User: The target is a cupin domain-containing protein from Phenylobacterium.

Target sequence: MAHLAVKNVSTLNLASLAQELSGAWGRSVLGDVGGVKLKLFRTDGQGLDPEVHEDWAEALLMVEGDLTLVLDGEDVRLSAGDLQLIPAGCVHAIRPGAKAAFLLFDPEP

Starting nanobody, numbered sequentially along the chain: QVQLQESGGGLVQAGGSLRLSCAASGSVSGIGSMDWDRQAPGKQRELVATITDTGHAIYADSVKGRFTISRDNAKNTVYLQMNSLKPEDTAVYYCNAFKVDSSRKPRDYWGQGTQVTVSS

Structure prediction before any mutation:
Amino acid sequence: MAHLAVKNVSTLNLASLAQELSGAWGRSVLGDVGGVKLKLFRTDGQGLDPEVHEDWAEALLMVEGDLTLVLDGEDVRLSAGDLQLIPAGCVHAIRPGAKAAFLLFDPEP
Amino acid sequence: QVQLQESGGGLVQAGGSLRLSCAASGSVSGIGSMDWDRQAPGKQRELVATITDTGHAIYADSVKGRFTISRDNAKNTVYLQMNSLKPEDTAVYYCNAFKVDSSRKPRDYWGQGTQVTVSS
Repeated sequence: MAHLAVKNVSTLNLASLAQELSGAWGRSVLGDVGGVKLKLFRTDGQGLDPEVHEDWAEALLMVEGDLTLVLDGEDVRLSAGDLQLIPAGCVHAIRPGAKAAFLLFDPEP
Repeated sequence: QVQLQESGGGLVQAGGSLRLSCAASGSVSGIGSMDWDRQAPGKQRELVATITDTGHAIYADSVKGRFTISRDNAKNTVYLQMNSLKPEDTAVYYCNAFKVDSSRKPRDYWGQGTQVTVSS
């Protein structure tokens, strides 16, 4: 399959954009690819309580810092460069104390 | 808990301008980012612009230089100034507000949409 060059599209630096977000769960929606929204988040300490999405999966890409993701009750320590899939039906949460920025691949509209 | 009401849509000639407004009511404390999306007939919904709680704005490439997002935090209202409108801007425009609620859960709230039609 041949690949064509795409001209005149913007380049985003995620680390630089993350610095423009507040640490109180600042968010920026960066775009949509095939129905999946790309959402950049920043947190400086507050966690997120458990939730679950029965009908879709998500992916979380760490941009800066560290956080602890709880997946079905198990702690998963994530740092910059880590990519974590969160399957449909998986209960997930973020523990308090994180100082981090991450990109969420989110098919929820 | 948060209700959003868009206004300002309508029919306009190509090259014209419109200003959309979206007012948030209800439990409006802690609204972080606010966005405008649009959906044209037969197309996927797409991001038009977002503005963070710190006032930083990001635009889709198709509208840069023509559209400006702004917000009035005292009124919990976001605006989209649309200049140099083109027929391809014809769509329903939807407002979004994002917050992490008191239960530490992320919530997106959406308006019902306002129609923008740009005739040649």

All structures and outcomes here are computed predictions, not experimental measurements.

What does D53Q/K105R do to the nanobody?

Expert: D53Q/K105R is predicted to diminish binding, so the starting design remains the baseline. In CDR2, D53 hydrogen-bonds to target S22, which Q53 only grazes. In CDR3, K105 hydrogen-bonds to the backbone of target P50, whereas R105 just brushes target D49. Either lost bond could contribute.

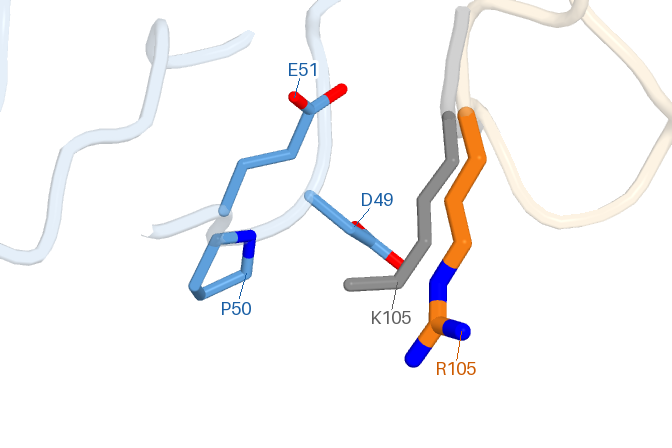
K105R beside target D49, P50 and E51, with the old side chain gray, the new one orange and target residues blue. Here and below, any dashes link polar atoms that lie close in one sampled model; the text goes by what most predictions agree on, which may be fewer bonds.

User: What about S33D in CDR1?

Expert: S33D is predicted to boost binding and becomes the baseline. S33 hydrogen-bonds to target R27, while D33 rests against that arginine and forms a salt bridge. Pairing opposite charges probably explains the gain. Framework L47 also picks up a backbone hydrogen bond to target D32.

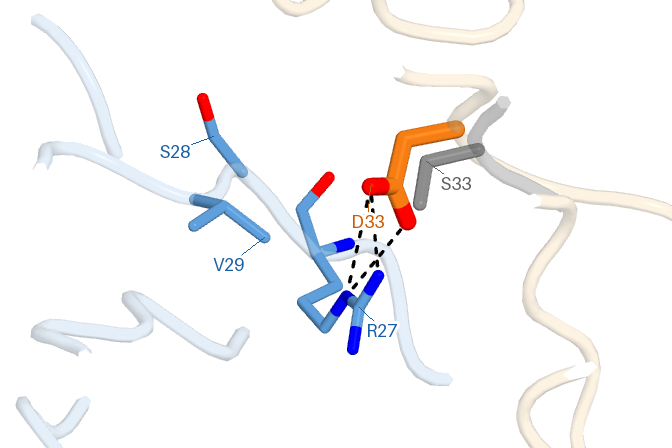
S33D with target R27, S28 and V29.

User: And D33N at the same position?

Expert: D33N is a far poorer predicted binder. Asparagine still lies against target R27, but offers a hydrogen bond in place of the salt bridge. Binder L47 also loses its bond to target D32, and binder W110 its contact with target P109. The two side chains are similar in shape, which points to charge as the important difference.

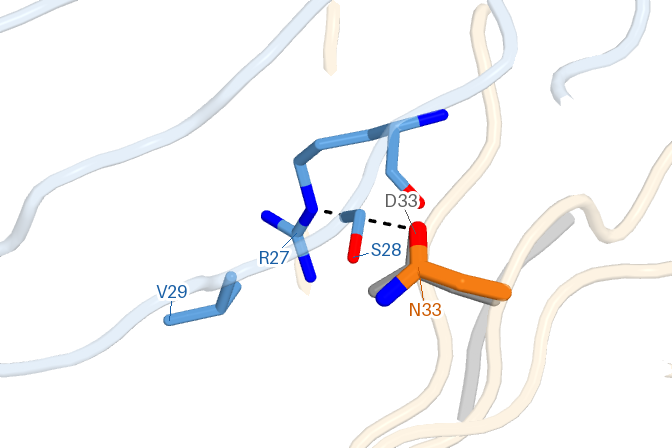
D33N near target R27, S28 and V29.

User: How does D33Q/V100P fare?

Expert: D33Q/V100P underperforms badly in silico, with no reliable placement on the target. Glutamine removes the charge facing target R27. Proline restricts the CDR3 backbone where V100 sits against target W25 and L48. Either mutation could be responsible.

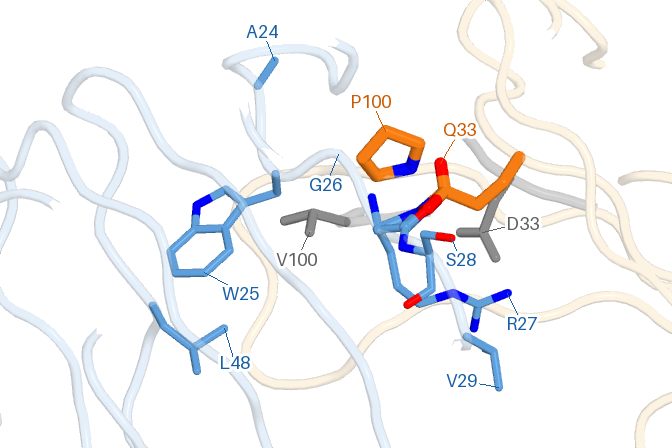
D33Q/V100P with target W25, R27 and L48.

User: What happens with D35S/R104I?

Expert: D35S/R104I leaves predicted binding about the same, and the baseline still carries only S33D. In CDR1, S35 gives up the salt bridge to target R27. In CDR3, I104 still touches target D49 but lacks arginine's salt bridge and backbone hydrogen bond to it. Contacts with target E20, L48 and P50 also go, while framework Q44 gains a hydrogen bond to the backbone of target G35. The contacts do not explain why these losses cost so little.

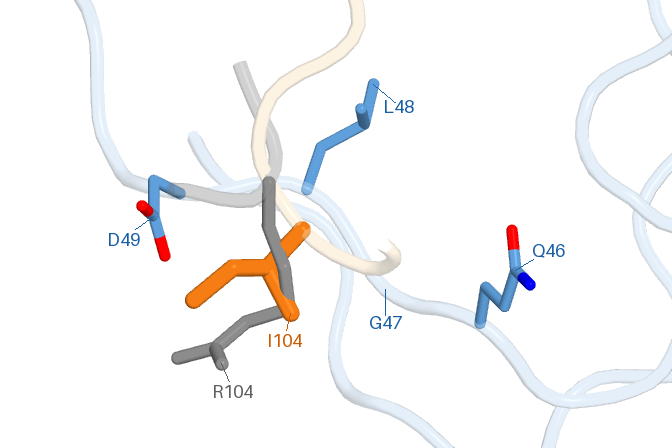
R104I beside target G47, L48 and D49.

User: What does D33K do?

Expert: D33K is predicted to diminish binding sharply, and the modelled complex is too uncertain to read. Lysine puts a positive charge where aspartate pairs with target R27, so repulsion is a likely cause.

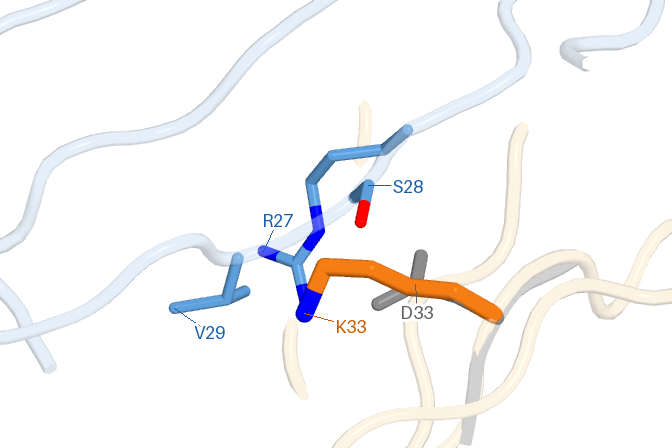
D33K laid onto the earlier design's pose, with target R27, S28 and V29.

User: How about T54V in CDR2?

Expert: T54V performs on a par with the baseline in silico and is not kept. T54 hydrogen-bonds to the backbone of target E20, while valine, lacking the hydroxyl, only skims that residue. The bond appears dispensable.

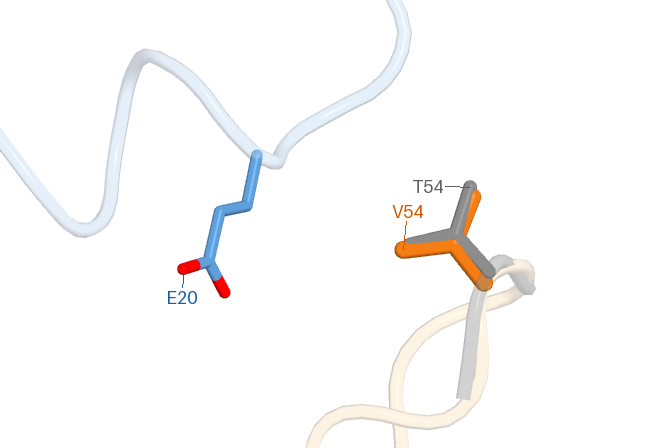
T54V next to target E20.

User: And F98R in CDR3?

Expert: F98R makes a much poorer predicted binder, with no dependable binding orientation. The F98 ring lies against target R27 and F41. Arginine removes that ring and would bring a positive charge close to target R27, and both effects may hurt.

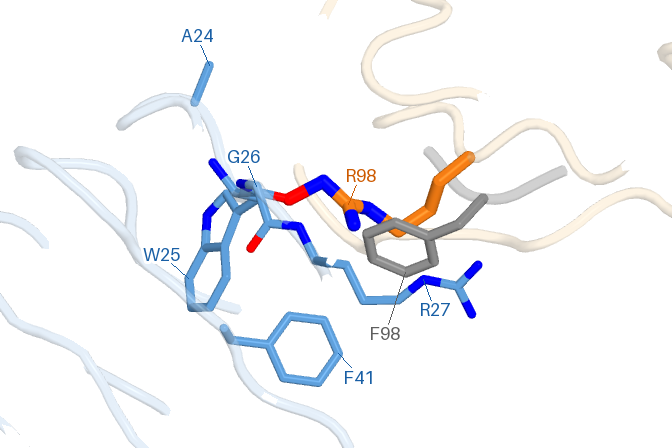
F98R with target W25, R27 and F41.

User: What comes of I58P/V100A?

Expert: I58P/V100A strongly underperforms in silico. In CDR2, position 58 touches the target only lightly before and after, though proline may distort its backbone. The smaller A100 keeps valine's contact with target W25 but no longer reaches target L48, and binder K105 loses its bond to target P50. This variant cannot separate backbone strain from lost packing.

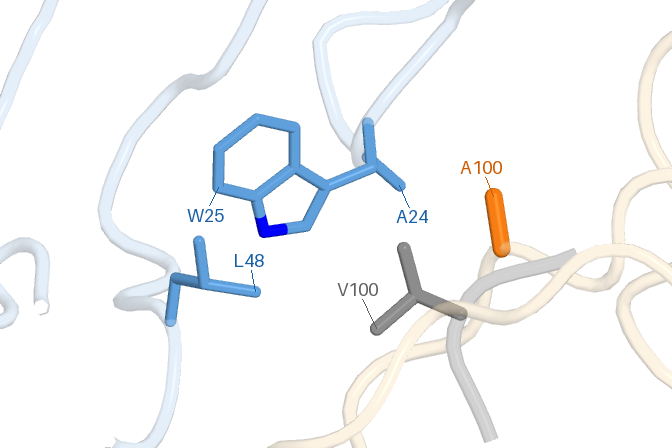
V100A near target A24, W25 and L48.

User: What about D35S/N96K?

Expert: D35S/N96K is predicted to diminish binding. S35 again drops a salt bridge to target R27, and in CDR3, K96 replaces a hydrogen bond to that arginine with a nearby positive charge. Framework contacts with target K37, D32 and P109 disappear too. Since D35S is tolerated alongside R104I, repulsion from K96 is the likelier cause, although it is not isolated.

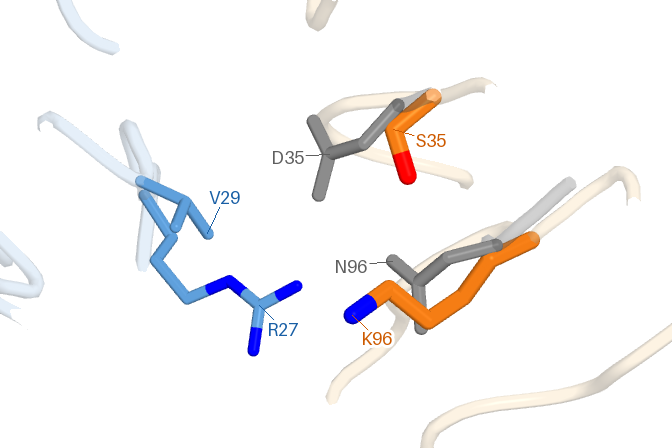
D35S/N96K with target R27 and V29.

User: How does D33Y compare with the baseline?

Expert: D33Y is a far poorer predicted binder, and its position on the target is unresolved. Tyrosine is bulky and uncharged, so it cannot replace the salt bridge to target R27 and may crowd the site.

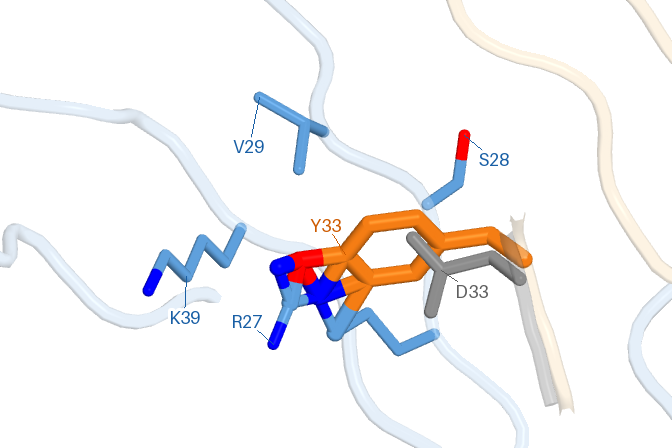
D33Y beside target R27, S28, V29 and K39.

User: What is the effect of R104F?

Expert: R104F is predicted to diminish binding greatly, leaving no trustworthy model of the complex. R104 holds target D49 through packing, a salt bridge and a backbone hydrogen bond. Yet D35S/R104I loses both polar links at little cost, so their loss alone is an unconvincing explanation. The rigid aromatic ring may fit poorly here.

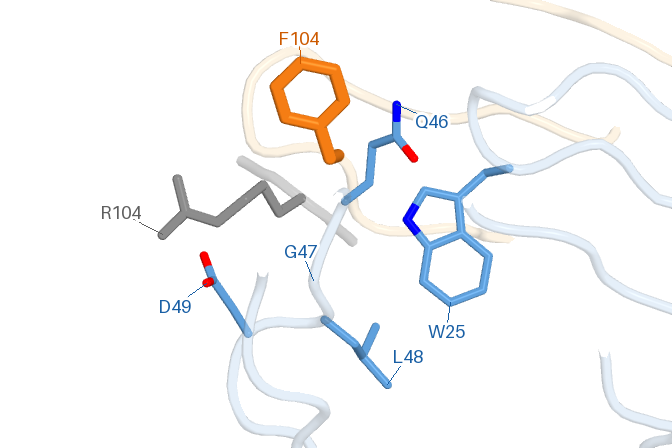
R104F with target W25, L48 and D49.

User: And G32N/P106M?

Expert: G32N/P106M outperforms the baseline in silico, and both mutations join S33D. In CDR1, G32 has no stable contact, whereas N32 hydrogen-bonds to the backbone of target A24 and W25. In CDR3, P106 touches target L48, while the longer, flexible M106 also reaches target W25 and F41. The new bonds, fuller coverage of this hydrophobic patch, or both may account for the gain.

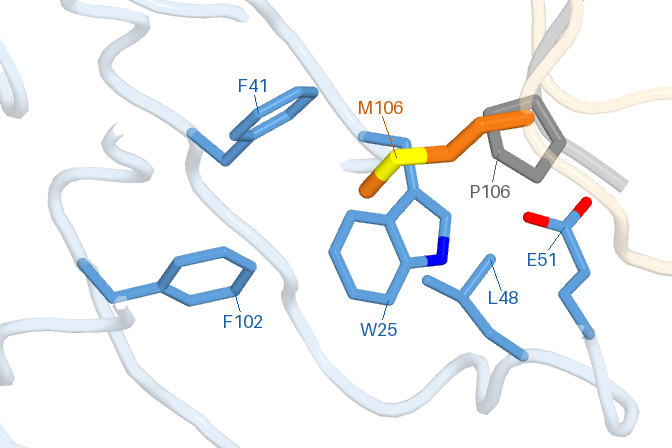
P106M with target W25, F41 and L48.

User: What does T52E do in CDR2?

Expert: T52E makes little difference to predicted binding and is not carried forward. Glutamate keeps threonine's contact with target L21 and adds a hydrogen bond to target S28, while binder T54 loses its bond to target E20. A new hydrogen bond need not bring a net benefit.

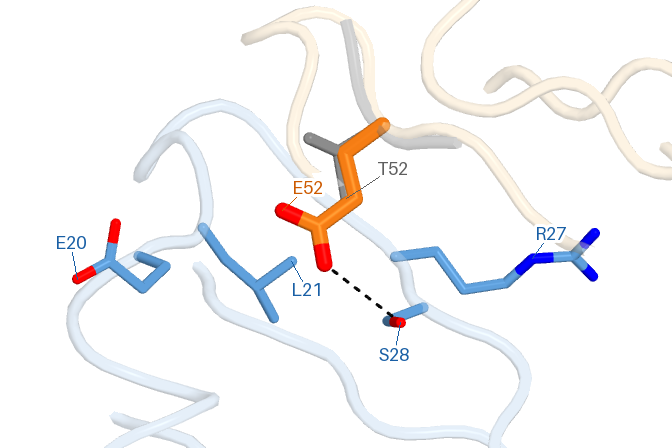
T52E near target E20, L21, R27 and S28.

User: What if it is combined with another mutation, as T52E/H56V?

Expert: T52E/H56V also comes out level in silico, so the baseline stands. E52 stays against target L21, and binder T54 again loses its bond. In CDR2, H56 rests on target L17 and E20, while the smaller valine only brushes E20. This part of the interface seems tolerant.

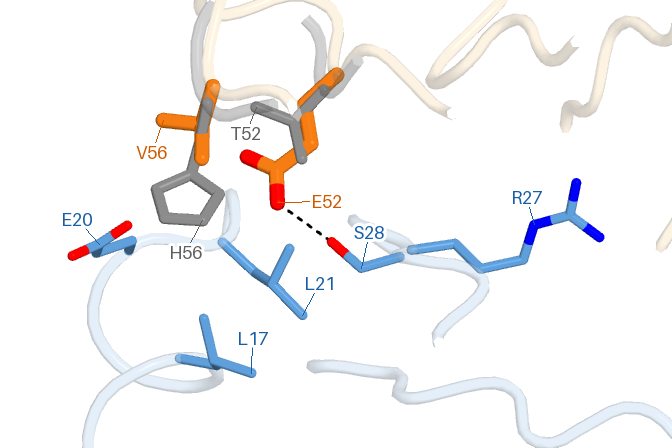
T52E/H56V with target L17, E20 and L21.

User: How does N32L/T50S fare?

Expert: N32L/T50S is a better predicted binder and becomes the baseline. L32 trades asparagine's hydrogen bonds for packing against target W25, an aromatic residue well suited to leucine. In CDR2, T50 hardly meets target S28 and V29, whereas the smaller S50 settles against V29 and hydrogen-bonds to its backbone. Binder I58 shifts from target L17 to L30, binder H56 loses its packing against target E20, and binder D108 loses its salt bridge to target K39. Neither mutation can be credited alone.

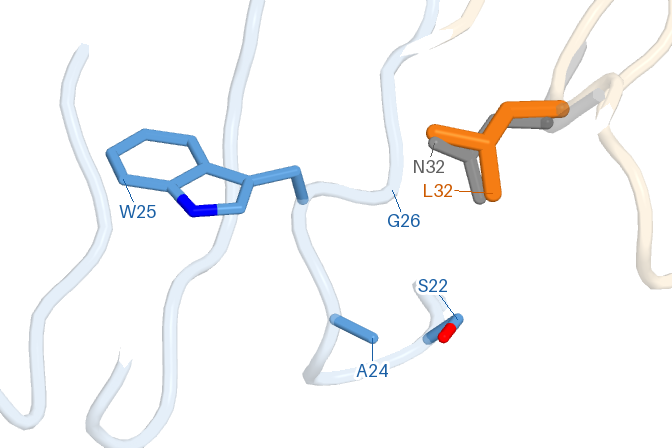
N32L beside target S22, A24, W25 and G26.

User: What about S103Y in CDR3?

Expert: With S103Y, predicted binding is essentially unchanged, and the baseline stays. Both side chains only graze target D49, so the ring seems to find little to pack against. Binder K105 gains a hydrogen bond to the backbone of target P50 without evident benefit.

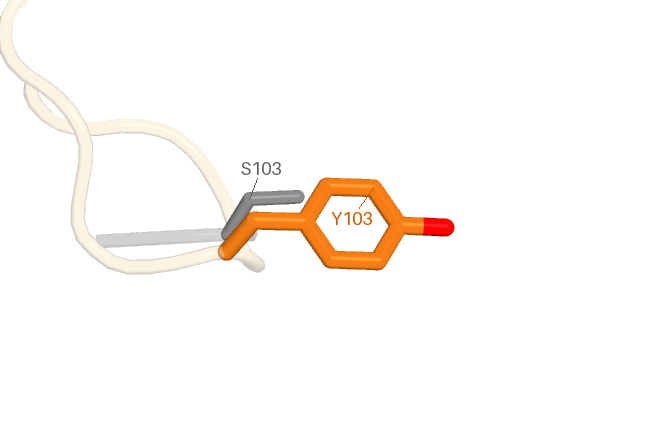
S103Y, with no target residue close enough to be drawn.

User: And F98D?

Expert: F98D underperforms severely in silico and cannot be placed reliably on the target. Aspartate could in principle pair with target R27, but it lacks the ring that lies against target R27 and F41. With both charges faring badly here, aromatic or hydrophobic packing is probably what matters.

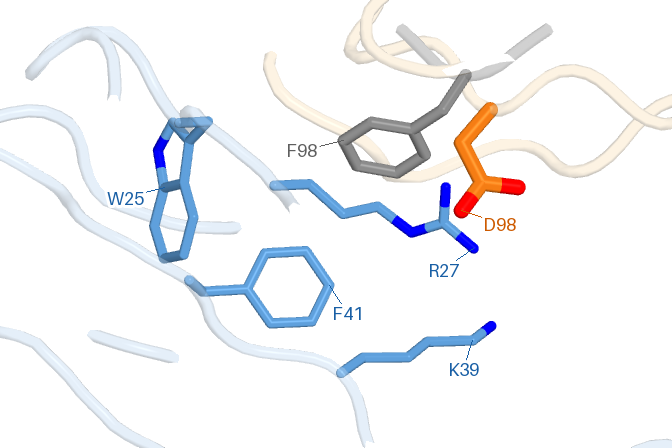
F98D with target W25, R27, K39 and F41.

User: Which design is best overall?

Expert: The one carrying G32L/S33D/T50S/P106M relative to the start. It is a far better predicted binder than the starting nanobody, and its interface is modelled with confidence.

Final sequence: QVQLQESGGGLVQAGGSLRLSCAASGSVSGILDMDWDRQAPGKQRELVASITDTGHAIYADSVKGRFTISRDNAKNTVYLQMNSLKPEDTAVYYCNAFKVDSSRKMRDYWGQGTQVTVSS

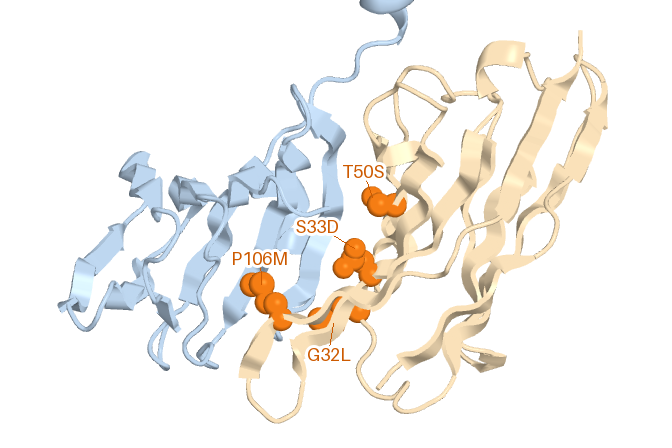
The final complex, with the target pale blue, the binder pale orange and side chains that differ from the start as orange spheres.

User: What does this target want from a binder?

Expert: The predictions favor acidic and polar partners around target R27. Aspartate at binder position 33 is the clearest preference, beating every alternative tried. Binder D35 and D108 add salt bridges to the same arginine and N96 adds a hydrogen bond, although D35 appears less essential.

They also favor hydrophobic coverage of target W25, F41 and L48, supplied by binder L32, F98, V100 and M106. The evidence is most direct for F98, since the others change only in paired mutations. Alongside these, the small polar S50 of the binder meets the backbone of target V29, while framework L47 lies along target V29 to D32 and framework D37 pairs with target K37.

Binder positions 52, 54, 56 and 103 tolerate the mutations tried without gaining from them. The predictions argue against losing the negative charge at 33, placing positive charges near target R27, swapping F98 for a charged residue, or putting phenylalanine at 104. Proline at 58 or 100 is also suspect, though neither appears on its own.